User: The target is phage tail assembly chaperone G from Jeotgalibacillus aurantiacus: MEITLQVIDEQNEVEEKHFSVPFVPASTMLAYFEIEEKIENKKQLKPSEIKLYVDLIVKTFRNQFTAEEFFDGVPSHQLMGVITEFILSINKDPYADKKGEPSGERQKTVN

The starting binder is a nanobody: DVQLQASGGGSVQAGGSLRLSCVASQNLSGLTLLGWYRQVPGSQRERVALIFFGYITYAGSVEGRFTISRDNAKNSIYLQMNNLKPEDSAVYYCRAQSLGAYWGQGTQVTVSS

The two are predicted to dock like this:
Amino acid sequence: MEITLQVIDEQNEVEEKHFSVPFVPASTMLAYFEIEEKIENKKQLKPSEIKLYVDLIVKTFRNQFTAEEFFDGVPSHQLMGVITEFILSINKDPYADKKGEPSGERQKTVN
Amino acid sequence: DVQLQASGGGSVQAGGSLRLSCVASQNLSGLTLLGWYRQVPGSQRERVALIFFGYITYAGSVEGRFTISRDNAKNSIYLQMNNLKPEDSAVYYCRAQSLGAYWGQGTQVTVSS
Repeated sequence: MEITLQVIDEQNEVEEKHFSVPFVPASTMLAYFEIEEKIENKKQLKPSEIKLYVDLIVKTFRNQFTAEEFFDGVPSHQLMGVITEFILSINKDPYADKKGEPSGERQKTVN
Repeated sequence: DVQLQASGGGSVQAGGSLRLSCVASQNLSGLTLLGWYRQVPGSQRERVALIFFGYITYAGSVEGRFTISRDNAKNSIYLQMNNLKPEDSAVYYCRAQSLGAYWGQGTQVTVSS
């Protein structure tokens, strides 16, 4: 599982930082389900609820970055997309997991 | 257990349109990560469109041509497919999530040139 954060240096230039974890632990899946049980309105997320998902991302990445660094490092249009991809990685497509799928997936060319 | 029933597939010529429907056995208000995937024989099932709360995302290959929507009153998820291409031919599966992922049985879409 991988996440890329955009970091702006002192020259106002963008640098990409890449973070990875070898697998998604079962504790992440359990915490994800607990978050979903707390959310009463499935049509609309509150900022505090978005924060719960981000805190879970930070914990899953073993604090390689803070929630503040995550929010500052993700372009605003991409926030919900990044959260969605993280959640999908917890609940992988069962057909993808059946065969030890090739790492050469092409969805990385679609943002 | 969530049961999903997909329908609306069929054969159409390139440039045509189809609308897929998926009916859930329970209220959509208790479900997340609603969407459509597709699979060509011999390939992985690929994501086409998803709804995550108010956020909607599409595969790049279908963006601008396909529209996902939901109707909570009808417990239904839709995929409007316009300007269909032969490469859109696949079995289309709807998806929802509660504690785990649930899948419909699939509906065949065939686009002829």

Where does it sit?

Advisor: On a largely helical surface. Binder L33, L50, F52 and Y55 cover a hydrophobic patch that includes target M80, I87 and L88, while binder F53 reaches toward target I39, K42 and L45. In CDR3, Q97 meets target Y32 and N91, and L99 meets target F33. Numbering runs sequentially along each chain, not by an antibody scheme. All structures and outcomes here are computed, not measured.

User: Does L99R disrupt the binder's association with the target?

Advisor: No, association is predicted to improve. This CDR3 position still rests against target F33, and as the pose shifts, its backbone gains a hydrogen bond to target E36. Arginine plausibly suits the spot because its long stem can pack while its charge sits near acidic residues. L99R enters the working design.

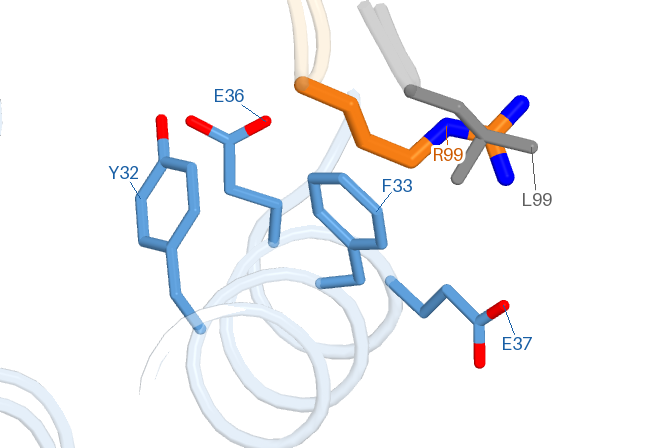
L99R beside target Y32, F33, E36 and E37, with the old side chain gray, the new one orange and target residues blue. These views use one predicted model apiece and draw its polar contacts as dashes; the description keeps to bonds found in a majority of the models.

User: Would A101Q leave binding unaffected?

Advisor: No, predicted binding drops. The CDR3 alanine has no steady contact, and glutamine adds a hydrogen bond to the backbone of target K92. But the binder moves, losing R99's bond to target E36 and L50's contact with target L88, which may outweigh the gain. The alanine stays.

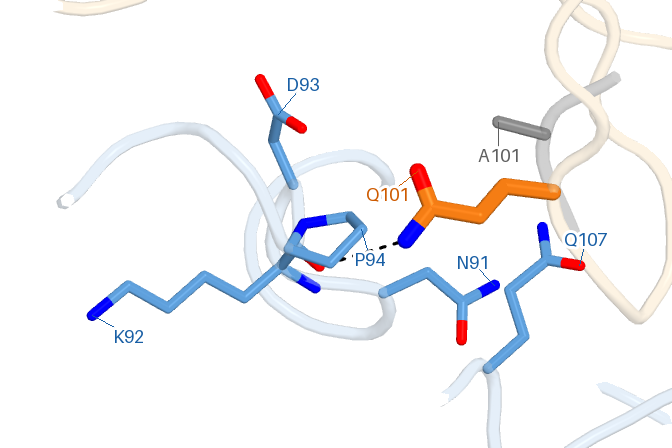
A101Q near target N91, K92, D93 and P94.

User: What would you expect G30P+L33Q+Y55I to do to binding?

Advisor: Probably weaken it greatly, and no reliable pose emerges. Proline stiffens CDR1 where glycine only grazes the target, glutamine puts a polar group where leucine touches target I87, and isoleucine removes the ring covering target M80 and G81. Any of these could be responsible, and none is kept.

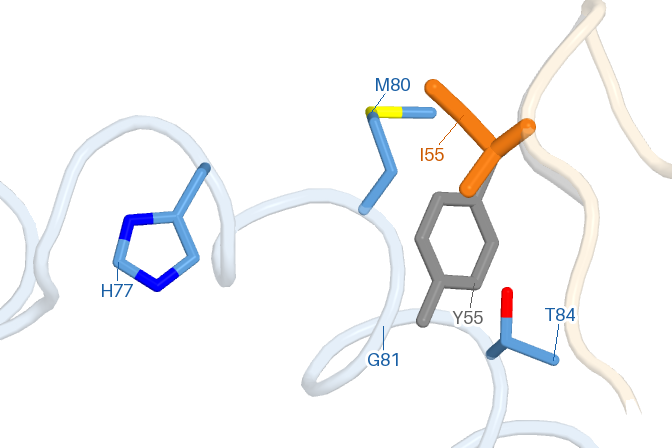
Y55I laid onto the earlier pose, near target H77, M80, G81 and T84.

User: How does binding shift, if at all, with S29F+F53T?

Advisor: It shifts downward in the prediction. In CDR1, F29 keeps the backbone hydrogen bond with target K42 and adds contact with K43. In CDR2, the smaller T53 holds target K42 and L45 but loses I39 and Q44. That lost coverage is a plausible cost, though the changes aren't separated. Both are dropped.

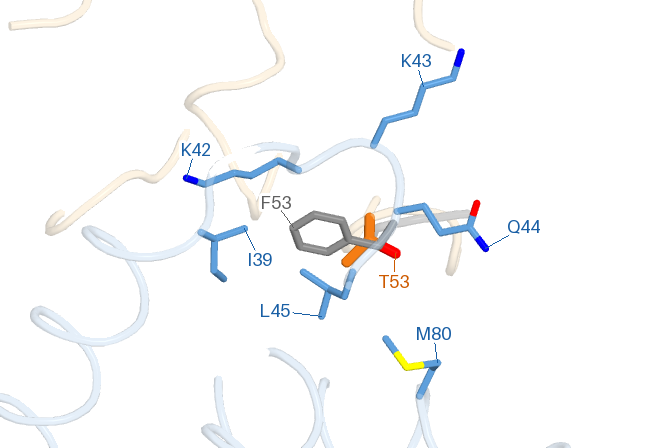
F53T among target I39, K42, K43, Q44 and L45.

User: Gain, loss or no change from R99I?

Advisor: A predicted loss. Isoleucine still touches target F33, but the backbone bond to target E36 disappears as the binder moves. Like the original leucine, it offers only hydrophobic contact, which suggests that this acidic neighborhood prefers more. R99 stays.

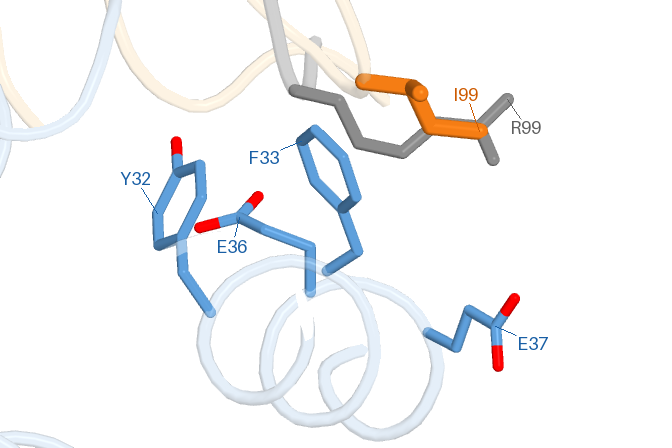
R99I beside target Y32, F33, E36 and E37.

User: Would S29W be preferred over the working design?

Advisor: No, neither is predicted to bind appreciably better. Serine's backbone hydrogen bond with target K42 gives way to tryptophan lying against K42 and K43. The exchange appears roughly even, so serine remains.

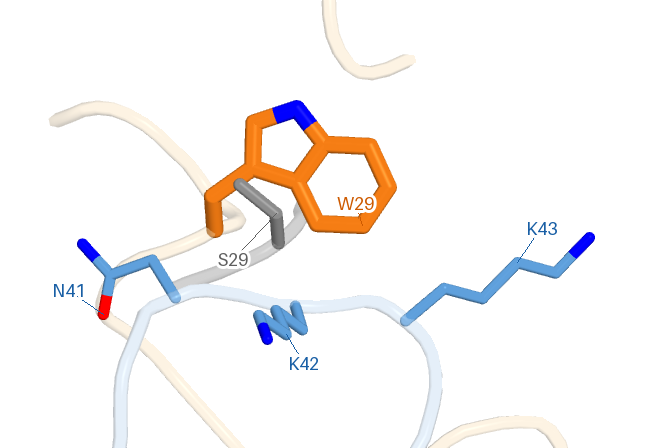
S29W near target N41, K42 and K43.

User: Does F52Y+R99K disrupt association?

Advisor: Yes, the prediction is severe disruption, with no dependable pose. Binder F52 sits among target L45, Y53, M80, I83 and I87, where an added hydroxyl could be costly to bury. Lysine keeps the charge at binder position 99 but has fewer ways to hydrogen-bond. Neither can be blamed alone, and both are discarded.

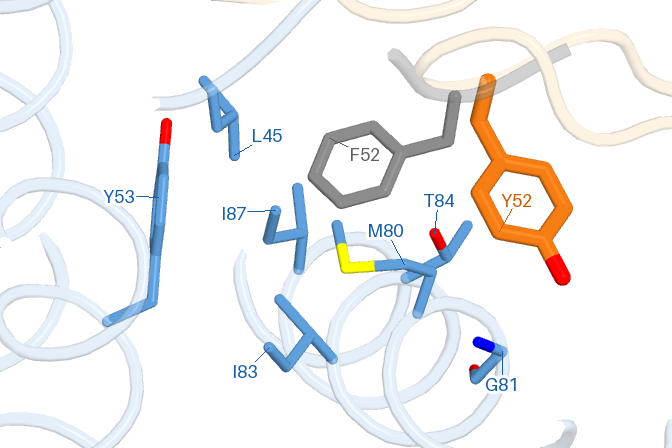
F52Y near target L45, Y53, M80, I83 and I87.

User: Is it true that G30Y+L31S would leave binding unaffected?

Advisor: No, predicted binding rises sharply. Neither old CDR1 residue holds the target steadily. Now Y30 lies against target K43, S31 tucks against target I39, and binder S29 hydrogen-bonds to the backbone of target E40. A ring along a lysine stem, beside a residue small enough to fit close, seems to seat the loop. Both join the working design and share the credit.

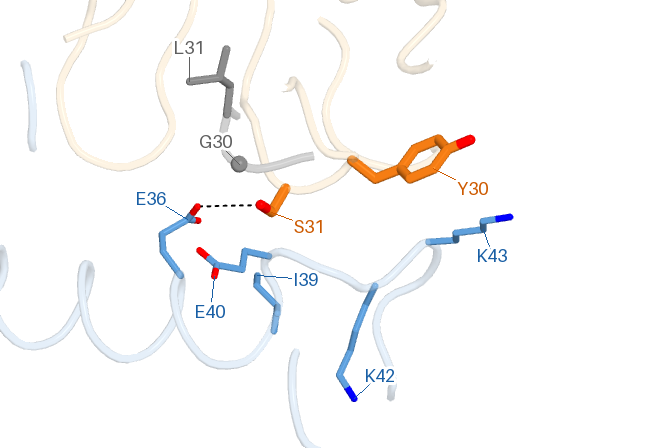
G30Y and L31S, with the old binder laid onto the new pose, near target E36, I39, E40, K42 and K43.

User: What should S29N+L33R+F53L do to binding strength?

Advisor: Probably weaken it a great deal. Binder N29 keeps the bond to target E40's backbone. Binder R33 gains a salt bridge with target E36 and a hydrogen bond to Y32, but loses T84 and brings charge beside hydrophobic I87 and L88. Binder L53 loses target I39, K42 and Q44. The new polar contacts apparently cannot make up for the poorer packing, and the set is dropped.

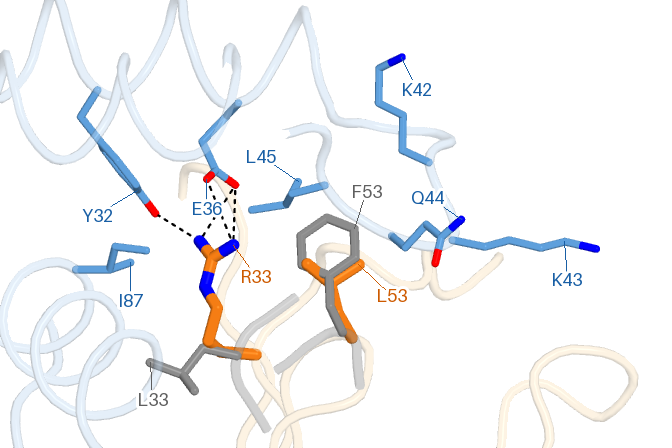
F53L and L33R near target Y32, E36, K43, L45 and I87.

User: Does binding shift with L33I?

Advisor: It hardly shifts in the prediction. Isoleucine covers the same target T84, I87 and L88 as leucine, so either aliphatic shape seems to fit. Nearby, binder Q97 trades its hydrogen bond to target Y32 for contact with L88. The working design keeps leucine.

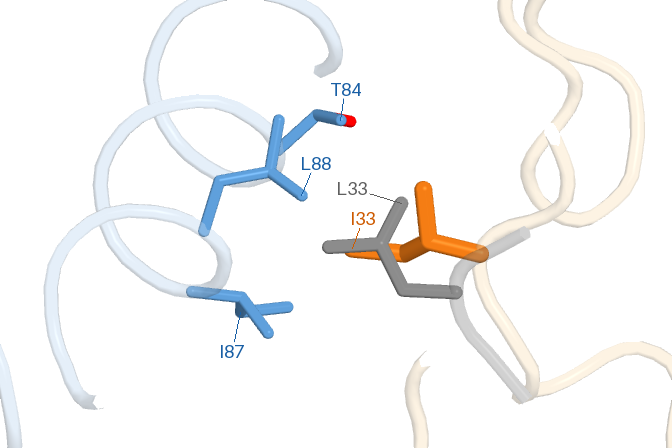
L33I against target T84, I87 and L88.

User: Gain, loss or no change from Q97Y?

Advisor: A predicted loss. Glutamine hydrogen-bonds to target Y32 and the backbone of I87, and touches N91. Tyrosine reaches target L88 and bonds to Y32 through its own backbone, but gives up I87 and N91. Binder S98 and R99 also lose backbone bonds, suggesting that the ring unsettles CDR3 in this setting. It isn't adopted.

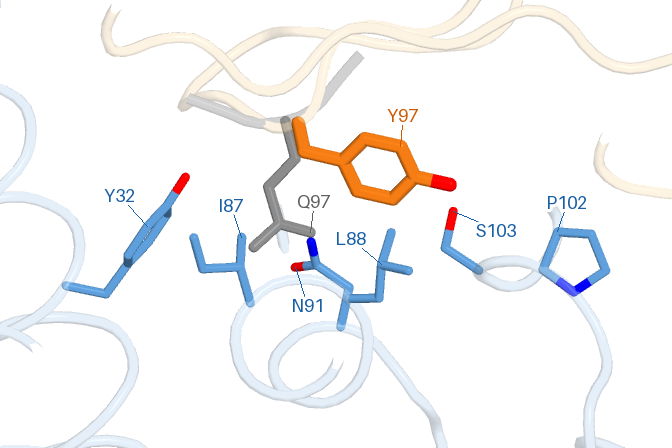
Q97Y near target Y32, I87, L88 and N91.

User: Would Y30G+L33I+A101V be preferred for engaging the target?

Advisor: No, the working design is predicted to bind better. Binder I33 and V101 keep their predecessors' contacts, while glycine gives up the ring's hold on target K43 and only brushes K42. That makes Y30G the likeliest cause, though it isn't isolated. None carries forward.

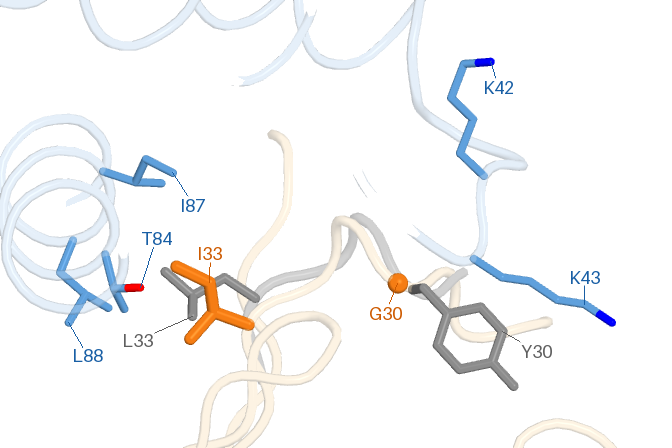
L33I and Y30G near target K42, K43, T84, I87 and L88.

User: Does R95L disrupt association?

Advisor: Yes, association is predicted to weaken. This CDR3 arginine only skims target L88 and N91, and leucine skims L88, so direct contacts explain little. The effect may be indirect, since the binder moves and its Q97 loses the bond to target Y32. R95 stays.

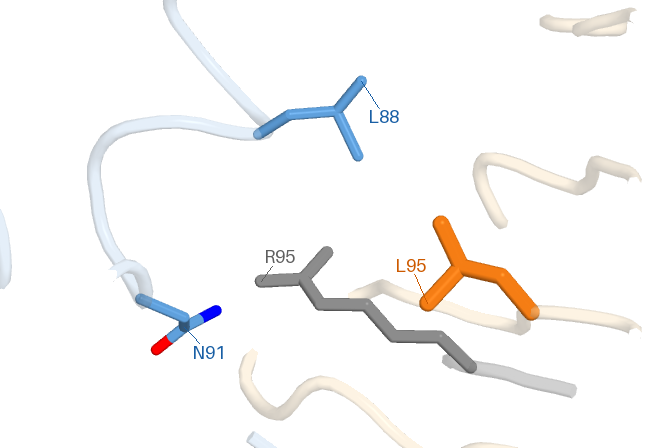
R95L near target L88 and N91.

User: Would S31A leave binding as it is?

Advisor: No, predicted binding drops steeply. Serine nestles against target I39, whereas alanine makes no steady contact. Binder S29 also loses its bond to target E40, and Y30 leaves K43. Only a hydroxyl is removed, so that group probably helps position the whole of CDR1. Serine is retained.

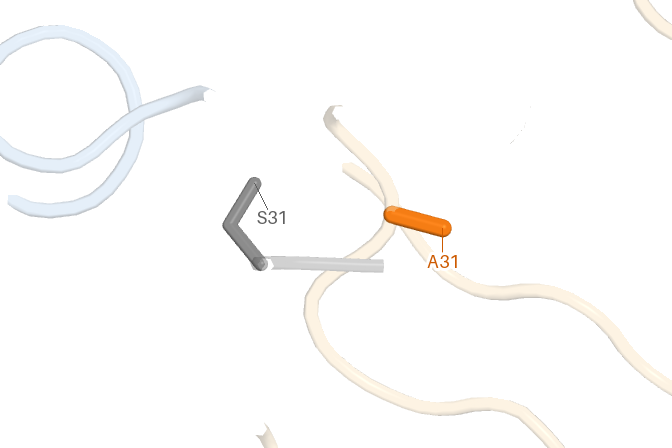
S31A, with the old binder laid onto the new pose and no target residue close enough to draw.

User: What would you expect from L33I+Q97Y+A101V?

Advisor: Probably stronger binding. The pose holds, and binder Y97 now lies against target I87, L88 and N91, hydrogen-bonding to the backbones of I87 and N91. Binder I33 keeps target T84, I87 and L88, while V101 loses alanine's contact with N91. Since Q97Y alone fares worse and L33I alone is neutral, the ring seems to need one or both neighboring changes to settle. All three enter the working design.

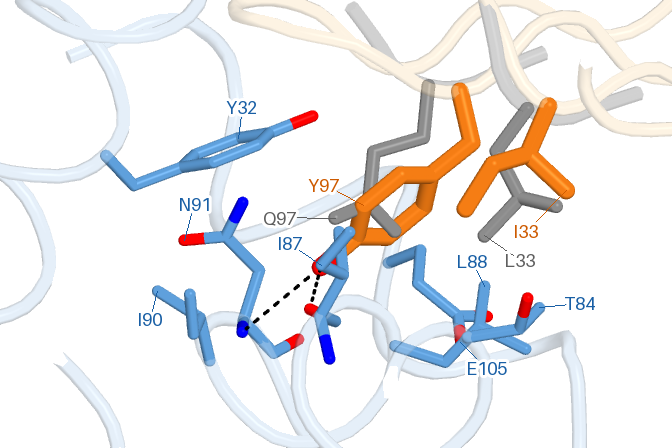
Q97Y and L33I near target Y32, T84, I87, L88 and N91.

User: How does binding shift with S31H+Y55R?

Advisor: Downward, by the prediction. Binder S31 by now hydrogen-bonds to target E36 as well as touching I39; histidine keeps both and adds a bond to E40. Binder R55, however, holds only target M80, losing tyrosine's G81 and T84. Either the missing flat ring or extra bulk in CDR1 could be the cost. Neither change is kept.

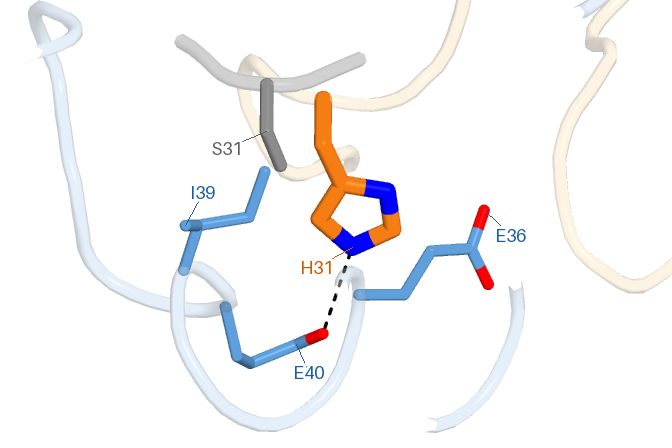
S31H beside target E36, I39 and E40.

User: Gain, loss or no change from S31M+Y97Q+R99I?

Advisor: A large predicted loss. Binder M31 loses target E36 and I39, and Q97 only grazes the residues that tyrosine holds. Binder I99 keeps target F33 but cannot form the salt bridge that arginine now makes with E40. Polar anchors vanish from both CDR1 and CDR3, so the blame can't be apportioned. The working design stands.

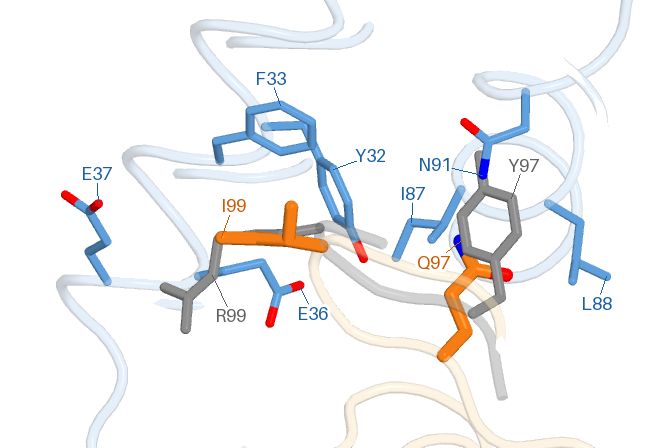
Y97Q and R99I near target Y32, F33, E36, I87, L88 and N91.

User: Would S29Y be preferred over the working design?

Advisor: No, the working design is predicted to bind far better. Tyrosine touches target K42 but forfeits serine's bond to the backbone of E40. Binder Y30 and S31 also lose target K43, E36 and I39. Tryptophan is tolerated here before G30Y+L31S, so bulk seems to hurt once the loop is closely seated. S29 stays.

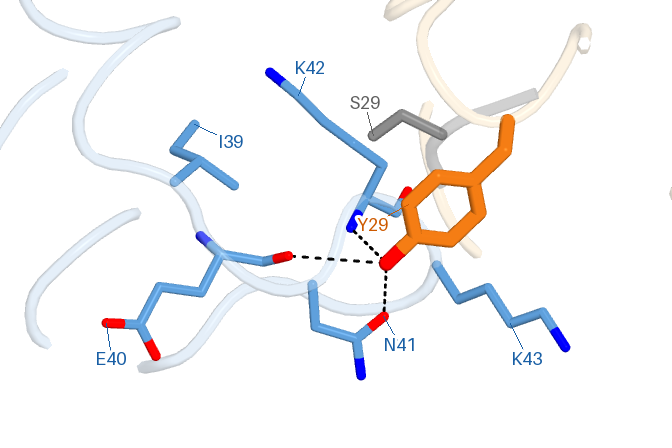
S29Y near target I39, E40, N41, K42 and K43.

User: Does F53D disrupt association?

Advisor: Yes, association is predicted to suffer. Phenylalanine spans target I39, K42, K43, Q44 and L45, while aspartate reaches only Q44 and L45 and forms no salt bridge with either lysine. This loop appears to want a broad surface against its side chains more than an opposite charge. F53 is retained.

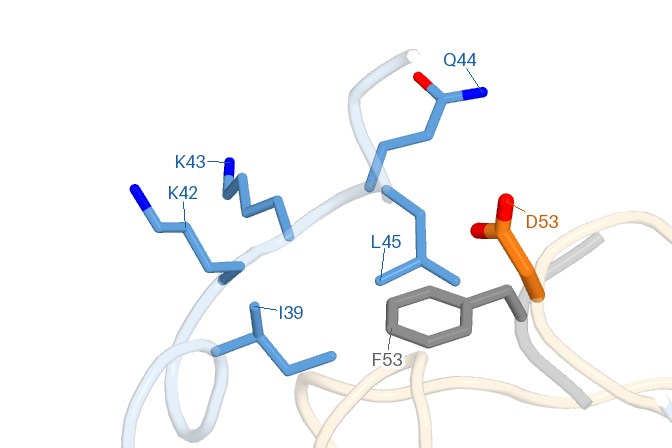
F53D among target I39, K42, K43, Q44 and L45.

User: Which design comes out best overall?

Advisor: The one carrying G30Y+L31S+L33I+Q97Y+L99R+A101V. Its interface is modelled with confidence, and it is predicted to bind far better than the start.

Its sequence is: DVQLQASGGGSVQAGGSLRLSCVASQNLSYSTILGWYRQVPGSQRERVALIFFGYITYAGSVEGRFTISRDNAKNSIYLQMNNLKPEDSAVYYCRAYSRGVYWGQGTQVTVSS

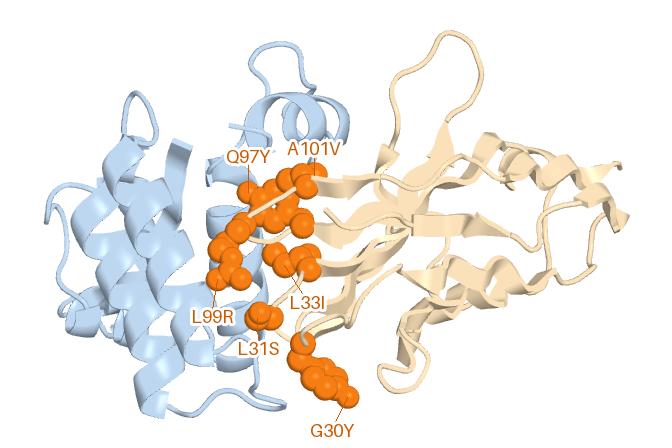
The final complex, with the target pale blue, the binder pale orange and side chains that differ from the start as orange spheres.

User: What does this target want from a binder?

Advisor: The predictions favor a closely seated CDR1: serine at binder position 29 to bond with target E40's backbone, tyrosine at 30 against target K43, and serine at 31 beside target E36 and I39. On the hydrophobic patch, they favor leucine or isoleucine at binder 33 over target T84, I87 and L88. CDR2 does best with its rings, F53 across the target's I39 to L45 stretch, and F52 and Y55 around target M80, although those two are only changed in combination.

In CDR3, they favor arginine at 99, between target F33 and E40, and at 95 despite its sparse contacts. Tyrosine at 97, over target I87, L88 and N91, is favored only in the company of binder I33 and V101. Framework R47 keeps its salt bridge with target E85, though its worth is untested.

The predictions argue against a bulky residue at binder 29 once CDR1 is seated, removing the hydroxyl at 31, replacing the ring at 53 with something smaller, and a purely hydrophobic side chain at 99. A new hydrogen bond or salt bridge tends not to help when existing packing is lost along with it.